The site on this phasin protein poses a mixed chemical problem. An exposed tryptophan and a helical patch of leucines and alanines lie among arginines, glutamates and a histidine, so an antibody must cover nonpolar surface while accommodating the charges around it. Both the structures and the binding changes described here come from a computational model that scores predicted interfaces, not from measurement.

Target: MDIPTPRFTKPAGQEPRDTSSKLSRQWTAVQDAGQAVAMMAGLAPEKPNSKIRNFPALIKDVEGWRLELAKSHITDMAAMMQPGVAALLAVNARGQDATAAALTLWREYHATREAVLALLPESGKMGPPRSA

Starting antibody Fv: VH: DVQLQESGPSLVKPSQTLSLTCSVTGDSITNGLWSWIRKFPGNRLEYMGYVYVNNLTGYNPSLKSRISITRDTSKNQYYLDLNSVTTEDTATYYCANGDLNYWGQGTLVTVSA VL: DIVLTQSPATLSVTPGNSVSLSCRASQSVDEYLHWYQQKSHESPRLLIKAASKRLSGIPSRFSGSGSGTDFTLSINSVETEDFGMYFCQQSGTFPVTFGGGTKLEIK

Backbone model:
């Protein structure tokens, strides 16, 4: 393998690394919104999921068209969750019952979240392209 | 290790539906994406499409509404249906994982009257 | 669709000599260009992923280089087992596309 000698070059590249960090922050914000929606829907707390927690590390192994697909799903979740949470909070602020609407939003969020998780490598192994 | 094997008819008549099965062992098809690729006479390879979680799919636009890829997780199999075939669909069909590093052996399908 | 143009279409070589195979993409695919070998009556075998990363079990005489639009597969000291078809494949943009192939044959 070609392993260049480490050396300082110009500052870290913008697109690949900045994109991954931005994507991880967007992912985290969407998961926080999902927890809020679950609470308003009256759902029990979910068990921890290692793919959700490890997303920042796992997304680095998703490349090319599959990374673009993951970005598309995360963008869709954010576009749904940001106004959705605001609407639910407004219903609650009026003293109205937001449970049914929260459950509907939760189901859409959950389905899209599962589509993202299915693109990530399994916990404890690095990316499908390297392992069987 | 992951192993894939294609099965189905080797001869299909024009206007019919070509249906193939990919049987997967060594991994669950609930993990990752699963693909179909074909190789025409003359060595041209064409990526046909994939299926993954919740039967989400992505298809080559060249195949538009003619293609359907589905899966049955209880059998650890996924399927290709290609409608309204013509002699131009004669090819060797391969199933493969999402990263295209595990391929089946390929099955030749001839479309002929 | 991204078109991958491979050249030459056929490459005749005496065993022991070195060769380079070219793959050119119609637009940038970054490093997401992969190389396959396919021998008669076999399925494609992935040799190099992401332009330059040789898979485990692939002989060190195979190497890849390039990024963006211009890619090269090099085979140092070709052996008789290396003859067959070679394809490049891109995964930068959907749909995944393949090059037309280069046939490596004995001179």
């Amino acid at each position: 393998m070609d392993i260049p000698t480490p050396r300082f070059t110009k500052p870290a590249g913008q697109e690949p690394r900045d994109t991954s960090s931005k994507l991880s922050r967007q992912w985290t914000a969407v998961q926080d919104a999902g927890q809020a929606v679950a609470m308003m829907a009256g759902l029990a707390p979910e068990k921890p999921n290692s793919k959700i927690r490890n997303f920042p590390a796992l997304i680095k192994d998703v490349e090319g068209w599959r990374l673009e697909l993951a970005k598309s799903h995360i963008t869709d979740m954010a576009a749904m969750m940001q106004p959705g949470v605001a609407a639910l909070l407004a219903v609650n602020a009026r003293g109205q019952d937001a449970t049914a609407a929260a459950l509907t939003l939760w189901r859409e969020y959950h389905a899209t979240r599962e589509a993202v998780l299915a693109l990530l490598p399994e916990s404890g192994k690095m990316g499908p392209p390297r392992s069987a | 290790d992951v192993q894939l094997q294609e099965s189905g008819p080797s001869l299909v008549k024009p206007s019919q539906t070509l249906s193939l099965t990919c049987s997967v062992t060594g991994d669950s098809i609930t993990n990752g994406l699963w693909s179909w690729i074909r190789k025409f006479p003359g060595n041209r390879l064409e990526y046909m499409g994939y299926v993954y979680v919740n039967n989400l799919t992505g298809y080559n636009p060249s195949l538009k509404s003619r293609i359907s890829i589905t899966r049955d997780t209880s059998k650890n199999q996924y399927y290709l249906d290609l409608n309204s075939v013509t002699t131009e669909d004669t090819a060797t069909y391969y199933c493969a994982n999402g990263d295209l590093n595990y391929w089946g052996q390929g099955t030749l399908v001839t479309v002929s009257a | 669709d991204i078109v991958l143009t491979q050249s030459p279409a056929t490459l005749s070589v005496t065993p022991g000599n070195s060769v380079s195979l070219s793959c050119r993409a119609s637009q940038s695919v970054d490093e997401y260009l992969h190389w396959y070998q396919q021998k008669s009556h076999e399925s494609p075998r992935l040799l190099i992923k992401a332009a330059s990363k040789r898979l485990s079990g692939i002989p060190s005489r195979f190497s890849g280089s390039g990024s963006g639009t211009d890619f090269t597969l090099s085979i140092n000291s070709v052996e008789t087992e290396d003859f067959g078809m070679y394809f490049c494949q891109q995964s930068g943009t959907f749909p995944v596309t393949f090059g037309g192939g280069t046939k490596l044959e004995i001179k």

Numbering is sequential along each chain. At the start, target Trp65 is surrounded by heavy-chain Leu33 and Tyr50 and light-chain Phe94 and Val96, and its backbone hydrogen-bonds to that of light-chain Ser91. Heavy-chain Tyr52 and Val53 cover the target helix around Ala118, heavy-chain Asp99 pairs with target Arg66, and light-chain Tyr32 lies against target Glu63 and Gly64. This design is the current lead, and each variant is built on and compared with the lead of the moment.

## Variant 1: three polar substitutions

With glutamine in place of heavy-chain Tyr50, asparagine in place of heavy-chain Asp99 and arginine in place of light-chain Lys49, predicted affinity falls. Gln50 still meets target Trp65, but without an aromatic ring, and the salt bridge to target Arg66 becomes a hydrogen bond. Arg49 only grazes the target. Either of the first two changes could be responsible.

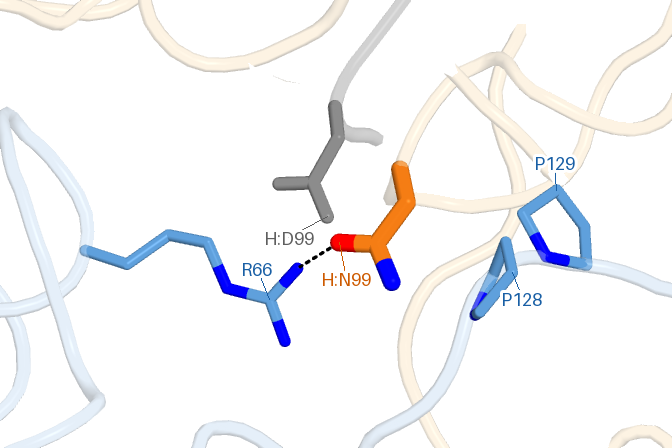
Asparagine in place of heavy-chain Asp99 near target Arg66, with the old side chain gray, the new one orange and target residues blue. Each close-up shows one of several predicted models, with close polar atoms joined by dashes; a bond that most other predictions lack is treated as absent in the text.

## Variant 2: CDR-L2 and CDR-L3

Arginines in place of light-chain Ser52 and Ser91, with tyrosine in place of light-chain Arg54, are predicted to be tolerated, though without benefit. Positions 52 and 54 make no lasting target contact. Although the pose shifts, Arg91 keeps the bond to target Trp65, which uses only backbone atoms.

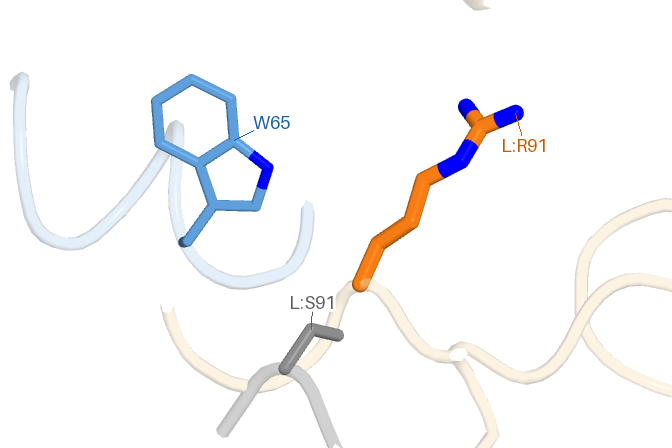
Arginine in place of light-chain Ser91, beside target Trp65.

## Variant 3: light-chain 91

Isoleucine in place of light-chain Ser91 ranks about level with the current lead. The pose again moves and the backbone bond to target Trp65 again survives, suggesting that side-chain chemistry matters little here.

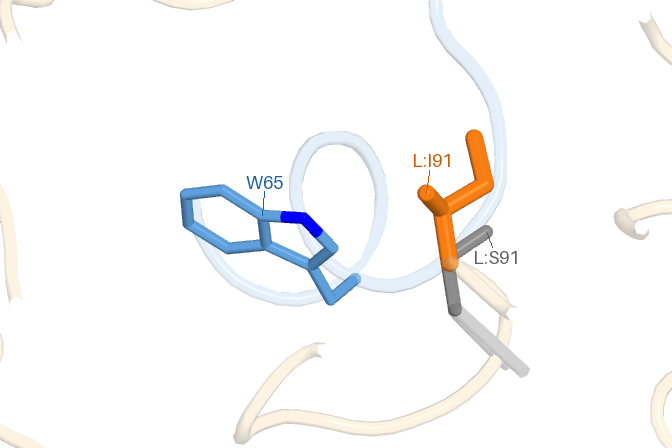
Isoleucine in place of light-chain Ser91, beside target Trp65.

## Variant 4: around the tryptophan

Valine in place of heavy-chain Leu33, glycine in place of heavy-chain Tyr50 and tyrosine in place of light-chain Thr93 make binding far less likely, by the model. No reliable pose emerges. Leu33 and Tyr50 both line the pocket for target Trp65, so shrinking them plausibly removes its support, though added bulk at 93 may contribute.

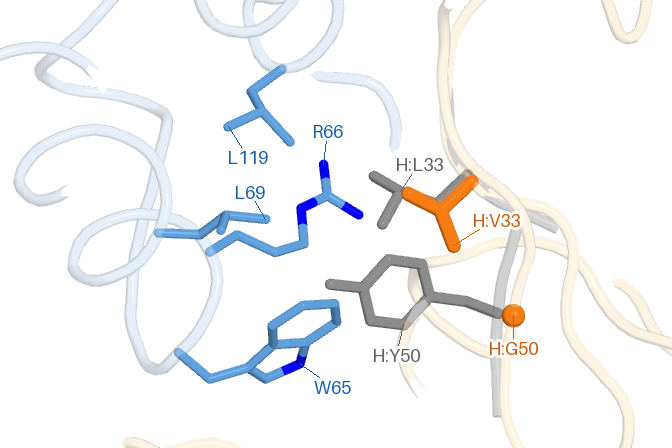
Valine and glycine in place of heavy-chain Leu33 and Tyr50, laid onto the earlier pose near target Trp65 and Leu119.

## Variant 5: heavy-chain 99

Isoleucine in place of heavy-chain Asp99 leaves predicted affinity essentially unchanged. Packing against target Arg66 replaces the salt bridge, and heavy-chain Asn101 and light-chain Leu55 now reach target Pro128. Either the charge pair is worth little or the new packing compensates.

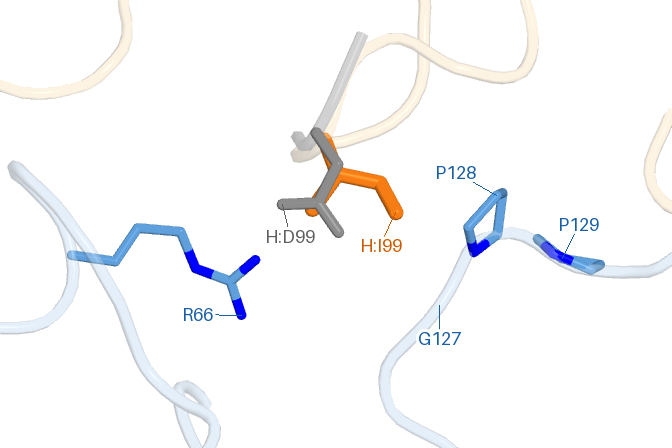
Isoleucine in place of heavy-chain Asp99, with target Arg66 and Pro128.

## Variant 6: CDR-H1 and CDR-H3

In the heavy chain, asparagine in place of Leu33, tyrosine in place of Asp99 and methionine in place of Tyr102 are predicted to be severely damaging. The model cannot settle on a pose. An amide probably suits target Trp65 and Leu119 less well than leucine does, but the three effects cannot be separated.

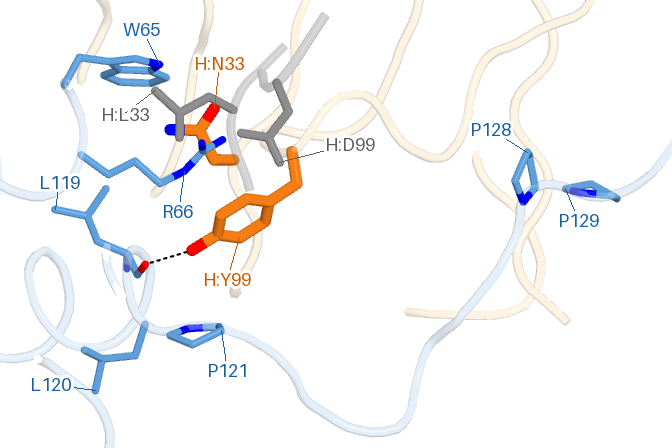
Tyrosine and asparagine in place of heavy-chain Asp99 and Leu33, with target Trp65, Arg66 and Leu119.

## Variant 7: both CDR3 loops

Isoleucine in place of heavy-chain Asp99, proline in place of light-chain Gly92 and tryptophan in place of light-chain Thr93 rank far worse. The complex has no dependable pose. Ile99 is tolerated alone, so suspicion falls on the light-chain pair, where the original residues just brush target Trp65. Proline restricts the backbone and removes an amide hydrogen next to the bond made by Ser91.

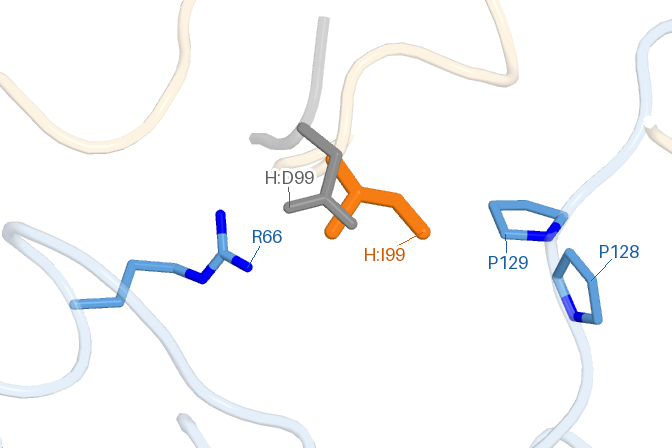
Isoleucine in place of heavy-chain Asp99, with target Arg66, Pro128 and Pro129.

## Variant 8: across the light-chain loops

Predicted affinity falls steeply with arginine in place of Tyr32, asparagine in place of Lys53 and proline in place of Gly92, all in the light chain. No pose is trustworthy enough to read. Tyr32 normally covers target Glu63 and Gly64, while Lys53 has no stable partner. Pro92 is shared with variant 7, making it a likely, though unisolated, cause.

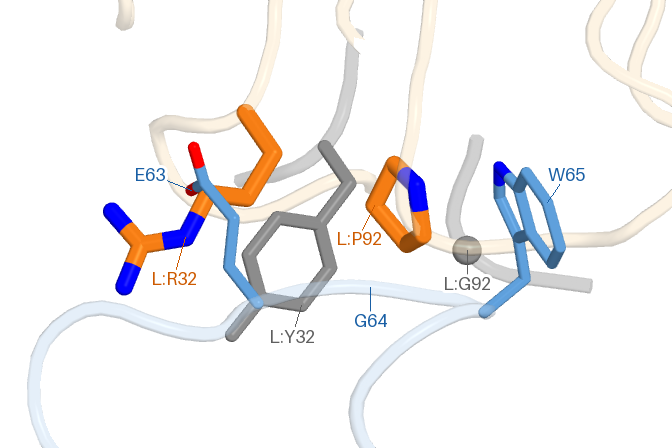
Arginine and proline in place of light-chain Tyr32 and Gly92, near target Glu63, Gly64 and Trp65.

## Variant 9: two charges and a ring

The variant with phenylalanine in place of heavy-chain Asn54, glutamate in place of heavy-chain Asp99 and arginine in place of light-chain Tyr32 is inferior by the score. Yet Phe54 gains packing on target Ala111 and Glu114, Glu99 keeps the Arg66 salt bridge, and Arg32 adds one to target Glu63. The pose shifts, and these contacts do not explain the loss.

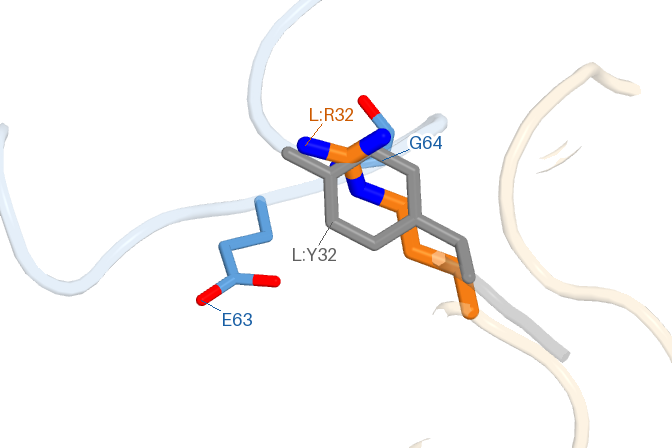
Arginine in place of light-chain Tyr32, with target Glu63 and Gly64.

## Variant 10: CDR-H1 and CDR-L3

Aspartate in place of heavy-chain Asn31, arginine in place of heavy-chain Leu33 and alanine in place of light-chain Ser91 are predicted to be highly damaging. The docking becomes uncertain. Position 91 has been permissive and Asn31 only skims target Glu122, so Arg33 is the main suspect: it would put a charge against target Trp65 and Leu119, close to the like-charged Arg66.

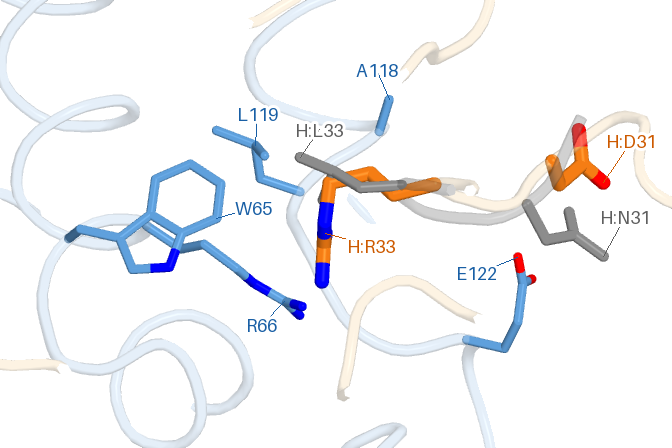
Arginine and aspartate in place of heavy-chain Leu33 and Asn31, laid onto the earlier pose near target Trp65, Arg66 and Glu122.

## Variant 11: heavy-chain 52

With valine in place of heavy-chain Tyr52, the antibody is less likely to bind, by the model. Tyrosine hydrogen-bonds to target His73 and covers Ala118 and Leu119, whereas valine reaches only Ala118. The pose shifts, and neighboring Val53 leaves Ala118. The position appears to need tyrosine's reach, its hydroxyl or both.

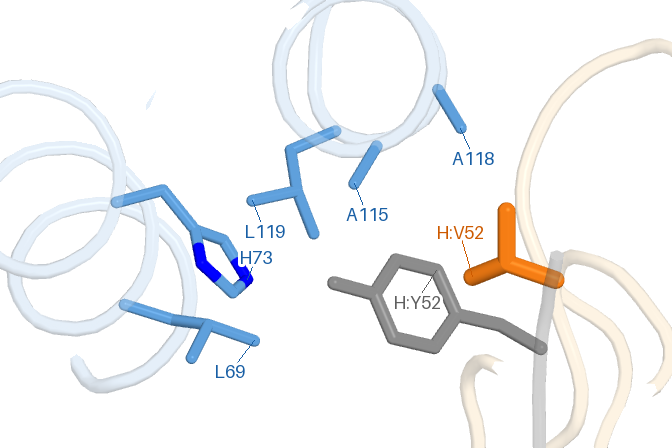
Valine in place of heavy-chain Tyr52, with target His73, Ala118 and Leu119.

## Variant 12: both flanks of the site

Predicted affinity rises with arginine in place of heavy-chain Leu56, asparagine in place of light-chain Tyr32 and lysine in place of light-chain Gly92. In a shifted pose, Arg56 packs against target Ala115, which leucine hardly reaches, and Lys92 adds a second backbone hydrogen bond to target Trp65. Asn32 largely withdraws from target Glu63 and Gly64. The new contacts plausibly outweigh that retreat, though no single substitution can be credited. This variant becomes the current lead.

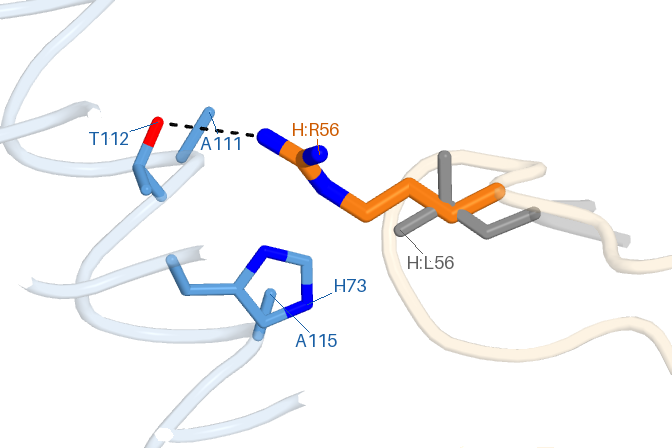
Arginine in place of heavy-chain Leu56, with target His73, Ala111, Thr112 and Ala115.

## Variant 13: the center of the interface

Proline in place of heavy-chain Leu33, glutamate in place of heavy-chain Asp99 and asparagine in place of light-chain Ser91 rank far below the current lead. Glu99 and Asn91 preserve their bonds to target Arg66 and Trp65, while Pro33 keeps target Leu119 but loses Trp65. That gap, or proline's constraint on the loop, may account for the drop.

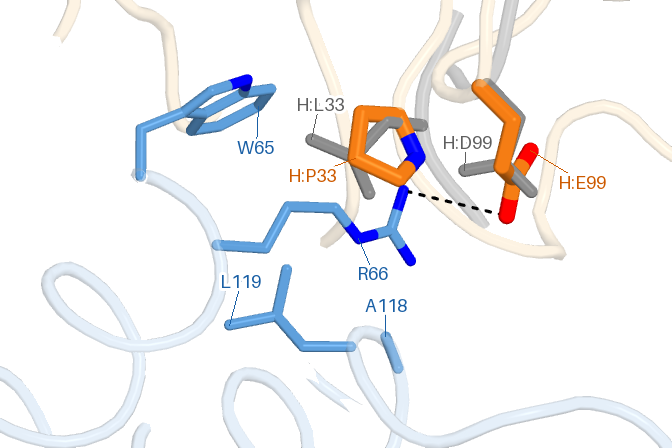
Proline and glutamate in place of heavy-chain Leu33 and Asp99, with target Trp65, Arg66 and Leu119.

## Variant 14: CDR-H2 and CDR-L1

Tryptophan in place of heavy-chain Tyr50, lysine in place of heavy-chain Tyr52 and arginine in place of light-chain Asn32 are greatly inferior by the score. No convincing pose remains. The larger ring may crowd target Trp65, and lysine is probably a poor match for the nonpolar patch at target Ala115, Ala118 and Leu119.

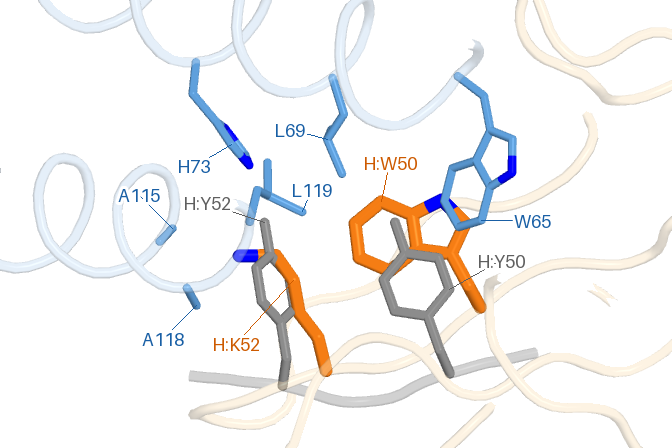
Lysine and tryptophan in place of heavy-chain Tyr52 and Tyr50, with target Trp65, His73 and Leu119.

## Variant 15: an amide at heavy-chain 99

Asparagine in place of heavy-chain Asp99 is predicted to be tolerated, with no real gain. A hydrogen bond to target Arg66 replaces the salt bridge. Together with variant 5, this suggests that the charge is dispensable, and it points toward Gln50 as the liability in variant 1.

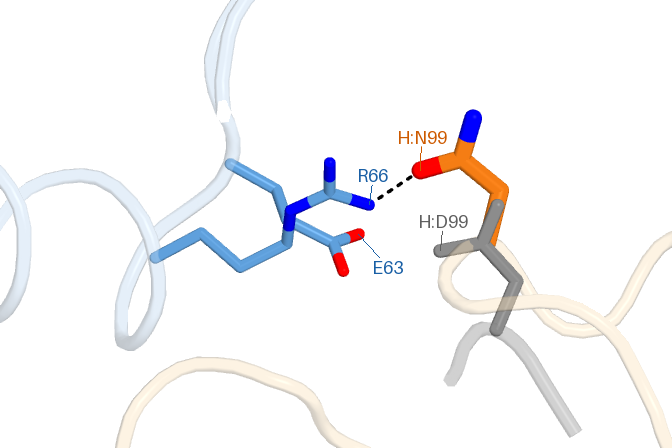
Asparagine in place of heavy-chain Asp99, with target Glu63 and Arg66.

## Variant 16: heavy-chain 53

Alanine in place of heavy-chain Val53 is predicted to be advantageous, and it is carried into the current lead. Valine touches target Glu114, Ala115 and Ala118, while alanine keeps only Glu114. Lost contacts do not explain a gain, although a smaller side chain may let the loop sit more comfortably against the helix.

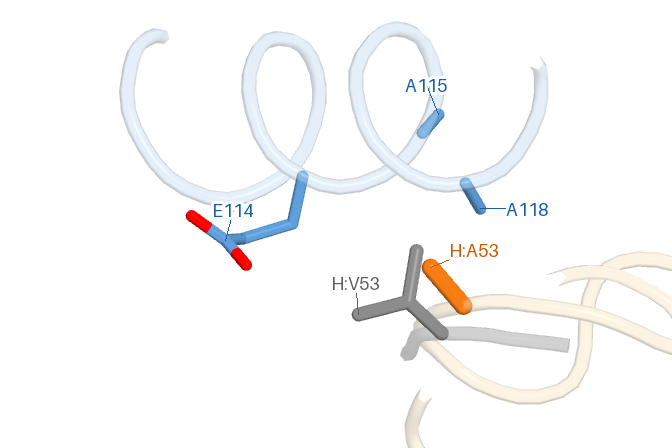
Alanine in place of heavy-chain Val53, with target Glu114, Ala115 and Ala118.

## Variant 17: heavy-chain 31

Glutamate in place of heavy-chain Asn31 ranks much the same and is not kept. The faint contact with target Glu122 disappears. The pose shifts and heavy-chain Leu33 slips off target Trp65, so losing that contact alone is unlikely to explain variant 13.

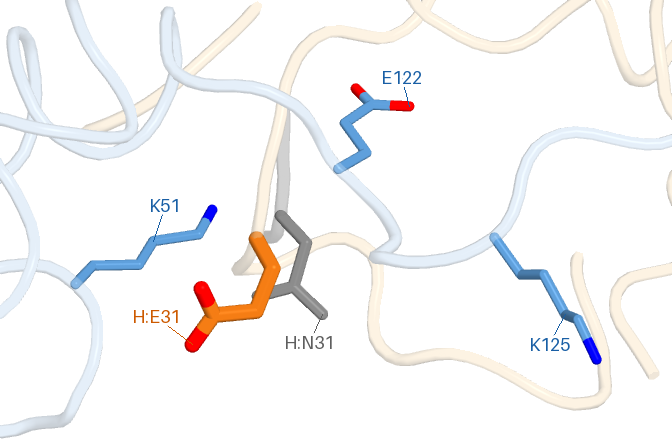
Glutamate in place of heavy-chain Asn31, with target Lys51, Glu122 and Lys125.

## What the target wants

The best design is variant 16, combining heavy-chain Ala53 and Arg56 with light-chain Asn32 and Lys92. It ranks far better than the start, and its predicted interface is moderately confident.

Final Fv: VH: DVQLQESGPSLVKPSQTLSLTCSVTGDSITNGLWSWIRKFPGNRLEYMGYVYANNRTGYNPSLKSRISITRDTSKNQYYLDLNSVTTEDTATYYCANGDLNYWGQGTLVTVSA VL: DIVLTQSPATLSVTPGNSVSLSCRASQSVDENLHWYQQKSHESPRLLIKAASKRLSGIPSRFSGSGSGTDFTLSINSVETEDFGMYFCQQSKTFPVTFGGGTKLEIK

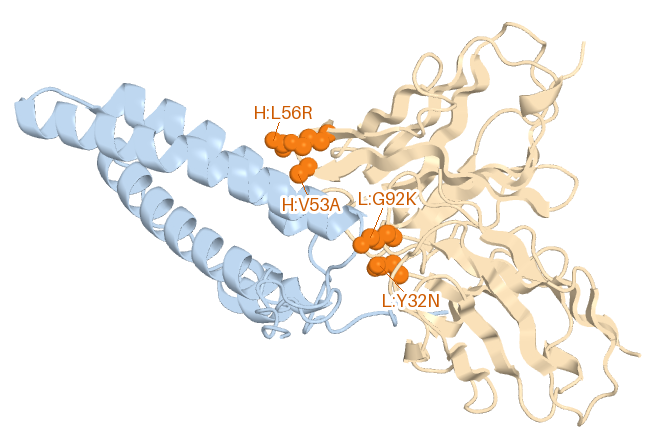
The final complex, with the target pale blue, the binder pale orange and side chains that differ from the start as orange spheres.

The predictions favor a nonpolar, aromatic pocket for target Trp65, formed by heavy-chain Leu33 and Tyr50 and light-chain Phe94 and Val96, with backbone hydrogen bonds from light-chain 91 and 92. Along the target helix, they favor tyrosine at heavy-chain 52 to span His73 and Leu119, and a small residue at 53. Heavy-chain Arg56 fits against His73 and Ala115, though its benefit appears only alongside the light-chain changes. Heavy-chain 99 accepts aspartate, asparagine or isoleucine opposite Arg66, and light-chain 91 accepts serine, arginine or isoleucine.

The predictions argue against shortening heavy-chain Tyr52. They also discourage replacing heavy-chain Leu33 or Tyr50, or putting proline at light-chain 92, although that evidence comes entirely from combined substitutions. Added salt bridges and extra contacts are no guarantee of higher predicted affinity at this site.